# Reshaping an antibody interface against a Tdi1 domain protein

The target was a bacterial T6SS immunity protein Tdi1 C-terminal domain-containing protein: MTLLEAVRNHWSWKGFEAVEILGFNSFGNLLVRSSSDQVWRIIPEELDARRVAGTLAEFESIRSDPEFLRDWDMAALLDVARTTLGPLSGGQFYCLEFPAVLGGAYDASNLALIDSAELIESSGDMARQIDQLPDGTRVRLVD

The starting binder was an antibody Fv: VH: EVKLLESGPGLVQPSQTLSLTCTVSGFPLALYEISWVRQPPGKGLEWIAAILLLGLKRYNSALKSRLSINRDTSKSQVFLKMNSLQTEDTAIYFCTRSSFNSDDEYWGPGTMVTVSS VL: DIQMTQSPPSLSASLGDKVTITCQASQDLGNYFAWYQQKPGKAPRQLIRYAGQLSLGTPSRFSGSGSGRDFSFSISNVASEDIASYYCLQYFRGQTFGAGTKLEIK

Predicted structure:
Amino acid sequence: MTLLEAVRNHWSWKGFEAVEILGFNSFGNLLVRSSSDQVWRIIPEELDARRVAGTLAEFESIRSDPEFLRDWDMAALLDVARTTLGPLSGGQFYCLEFPAVLGGAYDASNLALIDSAELIESSGDMARQIDQLPDGTRVRLVD
Amino acid sequence: EVKLLESGPGLVQPSQTLSLTCTVSGFPLALYEISWVRQPPGKGLEWIAAILLLGLKRYNSALKSRLSINRDTSKSQVFLKMNSLQTEDTAIYFCTRSSFNSDDEYWGPGTMVTVSS
Amino acid sequence: DIQMTQSPPSLSASLGDKVTITCQASQDLGNYFAWYQQKPGKAPRQLIRYAGQLSLGTPSRFSGSGSGRDFSFSISNVASEDIASYYCLQYFRGQTFGAGTKLEIK
Repeated sequence: MTLLEAVRNHWSWKGFEAVEILGFNSFGNLLVRSSSDQVWRIIPEELDARRVAGTLAEFESIRSDPEFLRDWDMAALLDVARTTLGPLSGGQFYCLEFPAVLGGAYDASNLALIDSAELIESSGDMARQIDQLPDGTRVRLVD
Repeated sequence: EVKLLESGPGLVQPSQTLSLTCTVSGFPLALYEISWVRQPPGKGLEWIAAILLLGLKRYNSALKSRLSINRDTSKSQVFLKMNSLQTEDTAIYFCTRSSFNSDDEYWGPGTMVTVSS
Repeated sequence: DIQMTQSPPSLSASLGDKVTITCQASQDLGNYFAWYQQKPGKAPRQLIRYAGQLSLGTPSRFSGSGSGRDFSFSISNVASEDIASYYCLQYFRGQTFGAGTKLEIK
């Protein structure tokens, strides 16, 4: 399964239809272009996807913004991941074993290597299950 | 109602591959860790493998070369395969929804697997 | 690999006694440590997690203590329903059960 197929199969419930992967970071955050020319970010550690720009043209100015790059690069965690787990192989991402939105720590104790498609598939399925829960149940899982 | 149920072949011959299924109900499998634990007759508990959140896989290091754990969240099933079976693999095999963060730990009743010629 | 050394392998106690079971780990676990009870013919049941936190439904006569590499489990005022095998478990990295302790009542 390609990353684009994984996004289409497991993240389309967020209300966008991915047509192109624009890029990724070492933690499997994906930048995707939708069929309506929006740019979305898949954020596995938050179990969320959010719109970054309304058009690809708008995104071109965002991608060079220092605040966006600081958040995107995840440099401090990346240093820890490389030291703890070694360099990534092709088709892999680093991940938090327990997603941060569910209380997982941003440190070496919670880092792992994962197949890239598996991360996108599994985080999308988790995010969908959480979204389908009653609001009160959602709070208990995050707590 | 949370339930886990193991199913498997019962009797298998040495050198064959064991295939076990844990069928779960009452919770969304995608949000929970499932472990396999075995117990040889008259002996103690041995953790075998787990499939974590995000589908991450963990194996008992002594058995790792023979093990494969997988799941299908849409069917609420977790699968364990163990190749190159030996008579020492005779045991009751349990699946469990382990929890160390809450009081919601559940175990299946276990399934007996006998490895004999 | 984390090894667990549980002792004793068996205990014989009278009703009302206090018994203590110990486990030693081959490396520092912090408090990622649990105790399980298994009655004959039944699946195991978690009694204690995080080394000393009682799981729901665990009677207060059960207790756990320790951190790092040395952990103990005690039953005060042993009752007939406590006849079981008891296992320690580390869950710091993977999972490893101790060899177990069989408790019998005289």

Binder residues carry H: for the heavy chain or L: for the light chain, and target residues have no prefix. Numbering is sequential along each chain and follows no antibody scheme.

The site combined a helical face, including L119, S122, M126, Q129 and I130, with a loop bearing E97 and F98 and a strand bearing A112 and I114. From CDR-H1, H:P28 and H:L31 rested on the helix. From CDR-H2, H:L53, H:L54 and H:L56 spread across the site, and H:R58 formed a salt bridge with E97.

Nothing was measured in a lab: all structures and outcomes were computed. Each variant was built from and compared with the best design so far, called the reference.

## CDR-H1 and the helical face

The variant with H:L31->I and H:L54->F was predicted to bind far more weakly than the reference. H:L31 had packed against M126, Q129 and I130, while H:L54 had covered L119, S122, S123 and M126 and made a backbone hydrogen bond to S122. The variant could not be placed reliably on the target. Both replacements were hydrophobic, which suggested a problem of shape, though neither could be blamed alone.

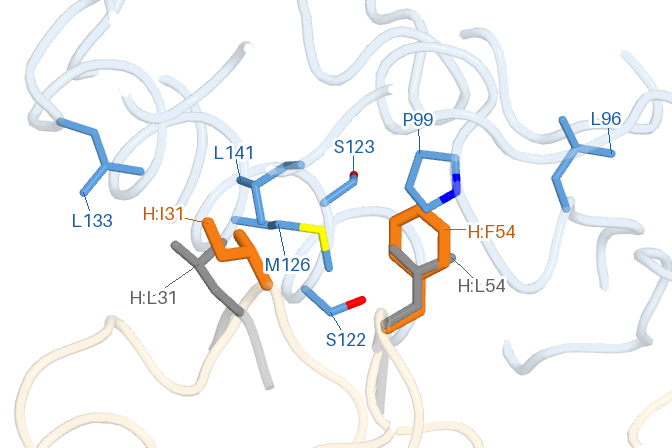
H:L54->F and H:L31->I near P99, S122, M126 and L141, with old side chains in gray, new ones in orange and target residues in blue. Only one of the repeated predictions is pictured each time, with dashes for its possible hydrogen bonds; the discussion ignores those that don't recur across predictions.

Under H:Y32->F, the modelled interface became neither stronger nor weaker. The tyrosine had only grazed L141, and phenylalanine, lacking the hydroxyl, settled against it. This nonpolar contact brought no clear benefit, so the tyrosine stayed.

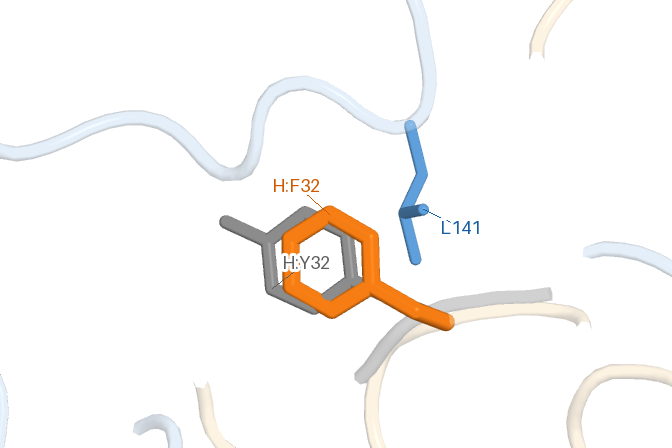
H:Y32->F beside target residue L141.

For H:L31->I with H:Y32->D, the verdict on predicted binding was that it worsened. Isoleucine kept M126 and I130 but lost Q129, which H:A30 picked up. Aspartate made no lasting contact, and its charge was plausibly a poor match for nearby L141. Either change could have caused the loss.

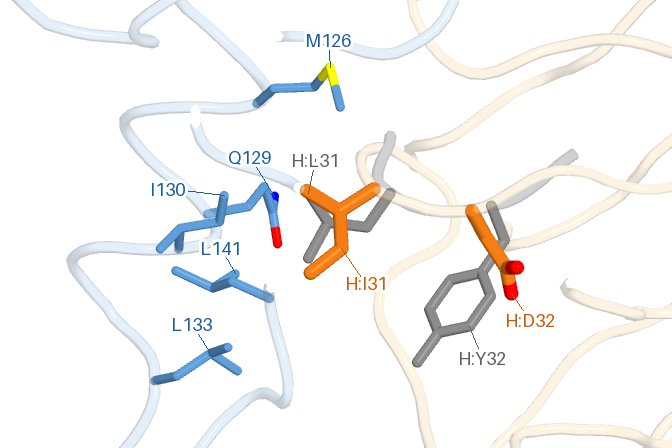
H:L31->I and H:Y32->D with target residues M126, Q129, I130 and L141.

## CDR-H2 and its surroundings

The model suggested that H:L53->I with H:G55->Y greatly hindered recognition of the target. H:L53 had bridged F98 and M126, and H:G55 had lain just within reach of E118 and S122. No dependable pose emerged. Branching nearer the backbone at H:53, or a large ring replacing glycine, may have spoiled the loop's fit.

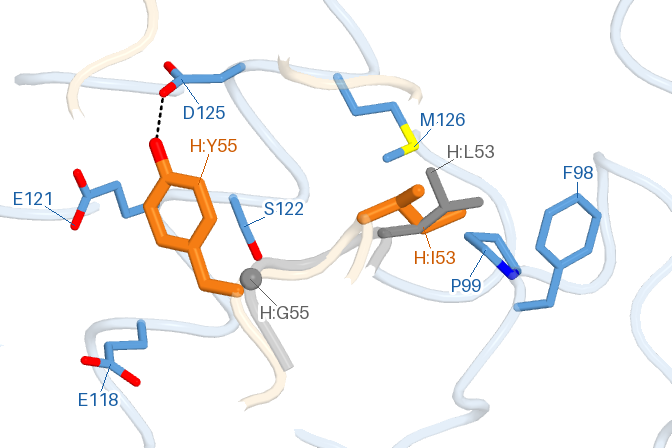
H:L53->I and H:G55->Y with target residues F98, E118, S122 and M126.

Against the reference, the variant carrying H:L31->V, H:L53->Y and H:G55->Y was expected to bind much more weakly. It shortened one leucine that had touched M126, enlarged another and again replaced the glycine with tyrosine. Its position on the target was uncertain, so no new contacts could explain the result, but the recurring change at H:55 was a suspect.

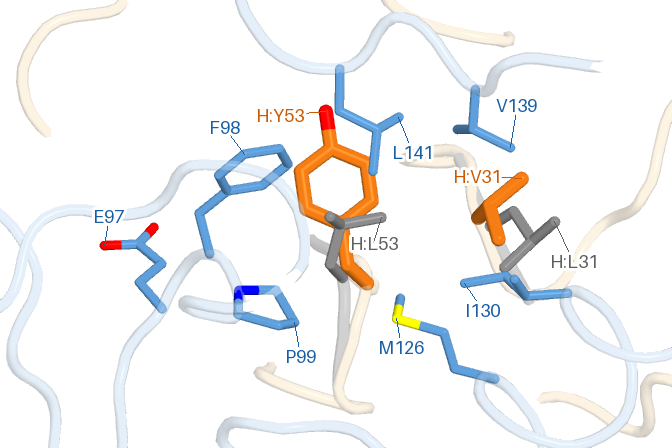
H:L53->Y and H:L31->V with target residues F98, P99, M126 and I130.

With H:Y32->F, H:G55->V and H:R58->K, the computed interface became far weaker. The light contacts with L141, E118 and S122 and the salt bridge to E97 could no longer be assessed, because the pose was unreliable. H:Y32->F had been neutral alone and lysine preserved the positive charge, so suspicion again fell on the loss of glycine.

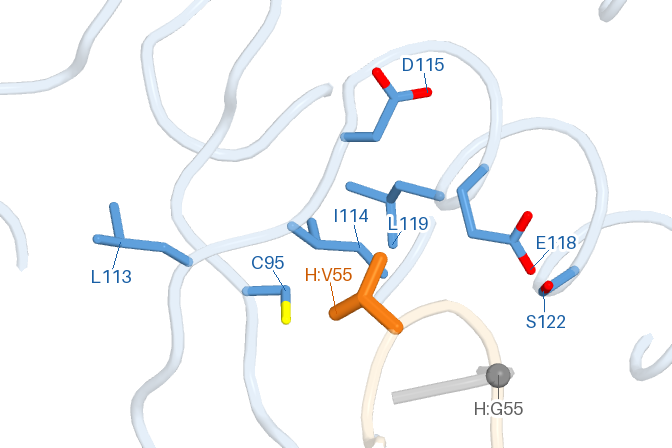
H:G55->V laid onto the reference pose, near target residues I114, E118, L119 and S122.

The predicted verdict for H:L56->I alone was poorer binding. Leucine had packed against E97 and the strand residues A112 and I114, whereas the isoleucine variant found no convincing placement. The two side chains share their size and nonpolar character, so the position of the branch probably mattered.

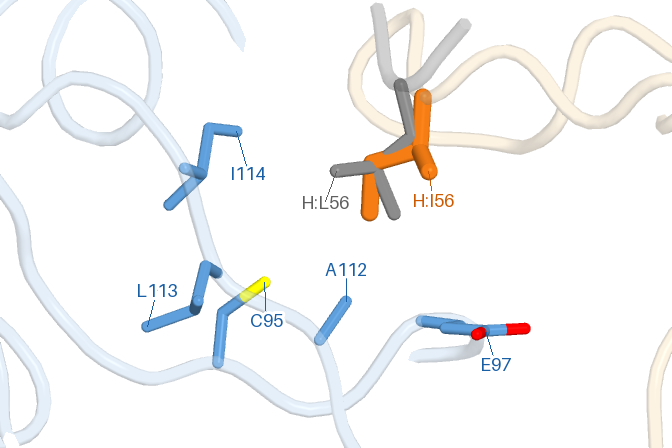
H:L56->I with target residues E97, A112 and I114.

Modelling indicated that H:Y32->L, H:L56->M and H:R58->D together severely impaired recognition. The original residues had brushed L141, covered the strand and paired with E97, respectively, but the new contacts were unresolved. Turning a salt-bridge partner into an acid could have repelled E97, although that change was not isolated.

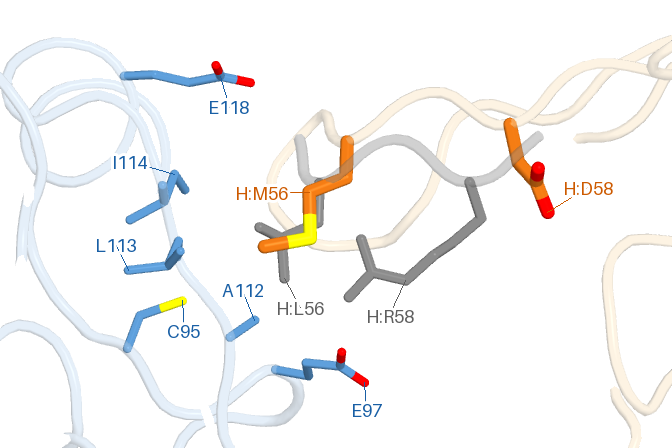
H:L56->M and H:R58->D with target residues E97, A112 and I114.

The H:G55->E variant was predicted to bind far more weakly than the reference. Glycine had sat close to E118 and S122, and with glutamate there was no trustworthy pose. Repulsion from E118 was possible, but variants with uncharged tyrosine or valine had also fared badly. A broader inference was that this position had little room for a side chain, or needed glycine's backbone freedom.

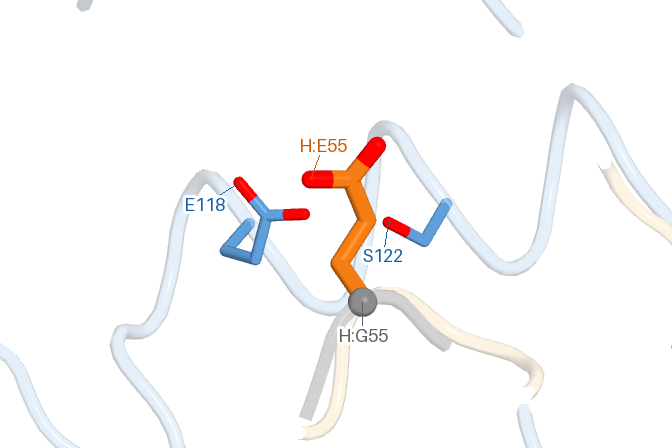
H:G55->E laid onto the reference pose, beside target residues E118 and S122.

Under H:L31->Q, in the neighbouring CDR-H1, the modelled interface weakened sharply. Leucine had lain against M126, Q129 and I130, and the new variant could not be positioned with confidence. A polar amide probably suited the nonpolar surface of M126 and I130 poorly. The starting design remained the reference.

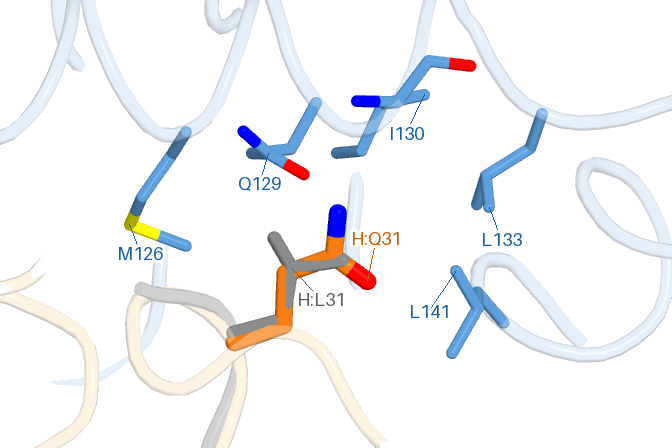
H:L31->Q laid onto the reference pose, near target residues M126, Q129 and I130.

## CDR-H3 and the light chain

For H:N101->K in CDR-H3 with L:Y32->H in CDR-L1, the computed verdict was improved binding. Neither original residue had held a steady contact. Lysine now packed against F98, as its long aliphatic stem can do with an aromatic ring, while the histidine still had no consistent partner. The lysine contact offered a plausible explanation, but the credit could not be divided. Both changes entered the reference.

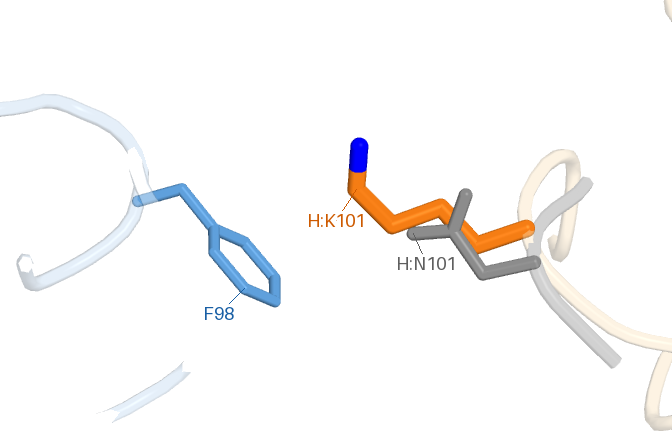
H:N101->K beside target residue F98.

## The surface between E97 and M126

The model suggested that H:L31->F, H:L53->F and H:L54->S strongly hindered recognition. All three leucines had touched M126, and their replacements left the pose uncertain. Serine removed much of the nonpolar bulk that had lain against the helix, and the two rings may have crowded the site. None of these effects was tested separately, and the variant was dropped.

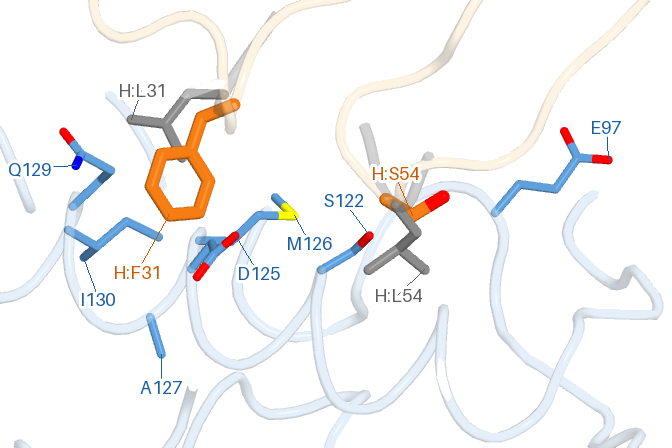
H:L54->S and H:L31->F laid onto the reference pose, near target residues S122, M126, Q129 and I130.

Compared with the reference, the H:L54->Y variant was predicted to bind more tightly. Tyrosine kept the contacts with L119, S122, S123 and M126, along with the backbone hydrogen bond to S122. It also reached L47, L96, E97 and P99 and formed a hydrogen bond to the backbone of P44.

The ring appeared to fill more of the pocket while offering a hydroxyl to a polar partner. Phenylalanine lacks that hydroxyl, which might help explain the earlier H:L54->F result, although that variant also carried H:L31->I. The tyrosine was carried forward.

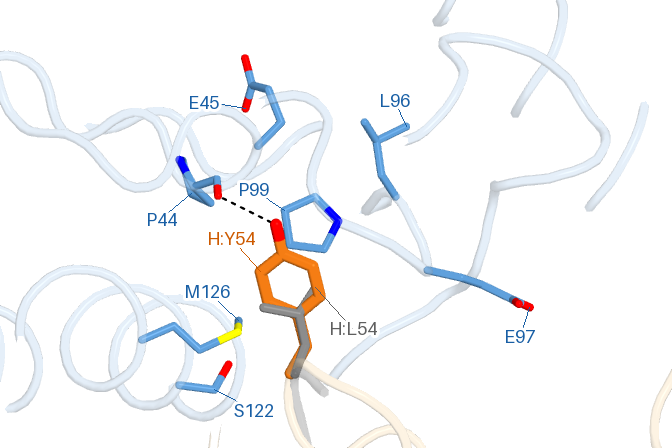
H:L54->Y with target residues P44, L96, P99, S122 and M126.

Under H:R58->K, the predicted interface stayed about as strong. Lysine formed a salt bridge with E97 just as arginine had, suggesting that the positive charge mattered more than the group carrying it. This also strengthened the case against H:G55->V in the earlier combination. The reference kept its arginine.

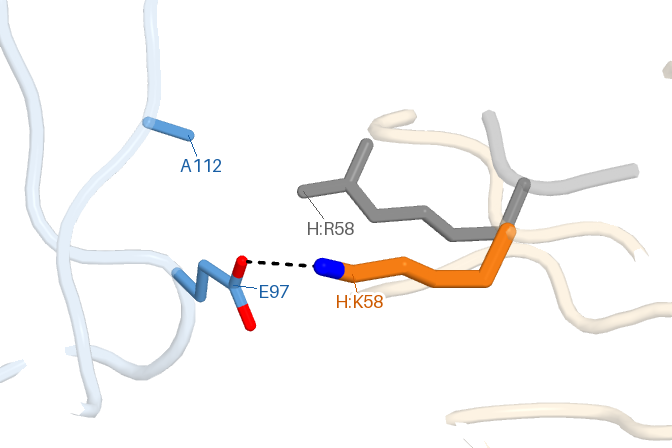
H:R58->K with target residues E97 and A112.

For H:L31->F, H:L53->P and H:F100->A together, the verdict was that predicted binding improved. H:F31 retained M126, Q129 and I130 and extended to the nonpolar L102 and L141. H:P53 gave up M126 but kept F98 and P99. In CDR-H3, the small H:A100 met F98 and G103, where phenylalanine had made no stable contact.

Elsewhere, H:E33 gained F98, H:P28 lost Q129, and H:Y54 exchanged L47 and L96 for C95 and I114. The smaller residues may have let the loops settle differently around the larger ring. H:L31->F had also appeared in a much poorer variant, so the gain could be assigned only to the combination. All three changes were kept.

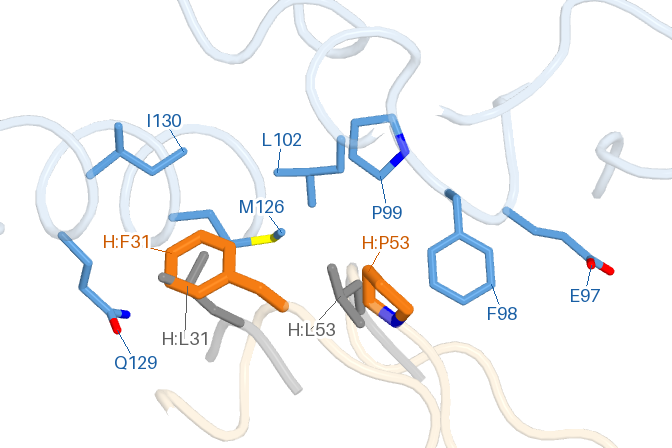
H:L31->F and H:L53->P with target residues F98, P99, L102, M126 and I130.

## The whole interface

That variant was the best design overall: VH: EVKLLESGPGLVQPSQTLSLTCTVSGFPLAFYEISWVRQPPGKGLEWIAAILPYGLKRYNSALKSRLSINRDTSKSQVFLKMNSLQTEDTAIYFCTRSSAKSDDEYWGPGTMVTVSS VL: DIQMTQSPPSLSASLGDKVTITCQASQDLGNHFAWYQQKPGKAPRQLIRYAGQLSLGTPSRFSGSGSGRDFSFSISNVASEDIASYYCLQYFRGQTFGAGTKLEIK

It carried H:L31->F, H:L53->P, H:L54->Y, H:F100->A, H:N101->K and L:Y32->H, and was predicted to bind far better than the start. In its confidently modelled interface, H:K101 now formed a hydrogen bond to the backbone of D143. The light chain also took part: L:H32 hydrogen-bonded to S109, L:F92 lay against A108 and S109, and L:R93 hydrogen-bonded to the backbone of A108.

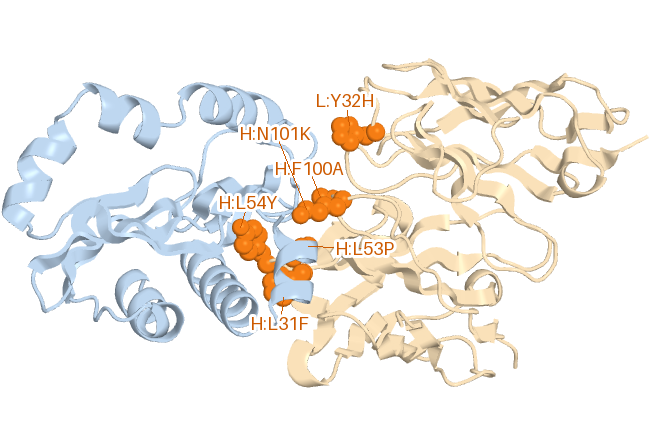
The whole final complex, with the target in pale blue, the binder in pale orange and side chains that differ from the start as orange spheres.

The predictions favored a largely hydrophobic core spanning F98, P99 and the M126 helix. The clearest single preference was tyrosine at H:54, which combined broad packing with a hydrogen bond to P44. Around it, they favored leucine or, in the final combination, phenylalanine at H:31, glycine at H:55, leucine at H:56, and a positive charge at H:58 facing E97. Compact residues at H:53 and H:100, and the pairing of H:K101 with L:H32, were supported only within their combinations.

The predictions argued against a polar side chain at H:31, any of the tested replacements for H:G55 and, less directly, a small polar residue at H:54 or an acid at H:58. Even leucine to isoleucine was disfavored at H:56, suggesting that this surface needed a matching shape as well as hydrophobic side chains.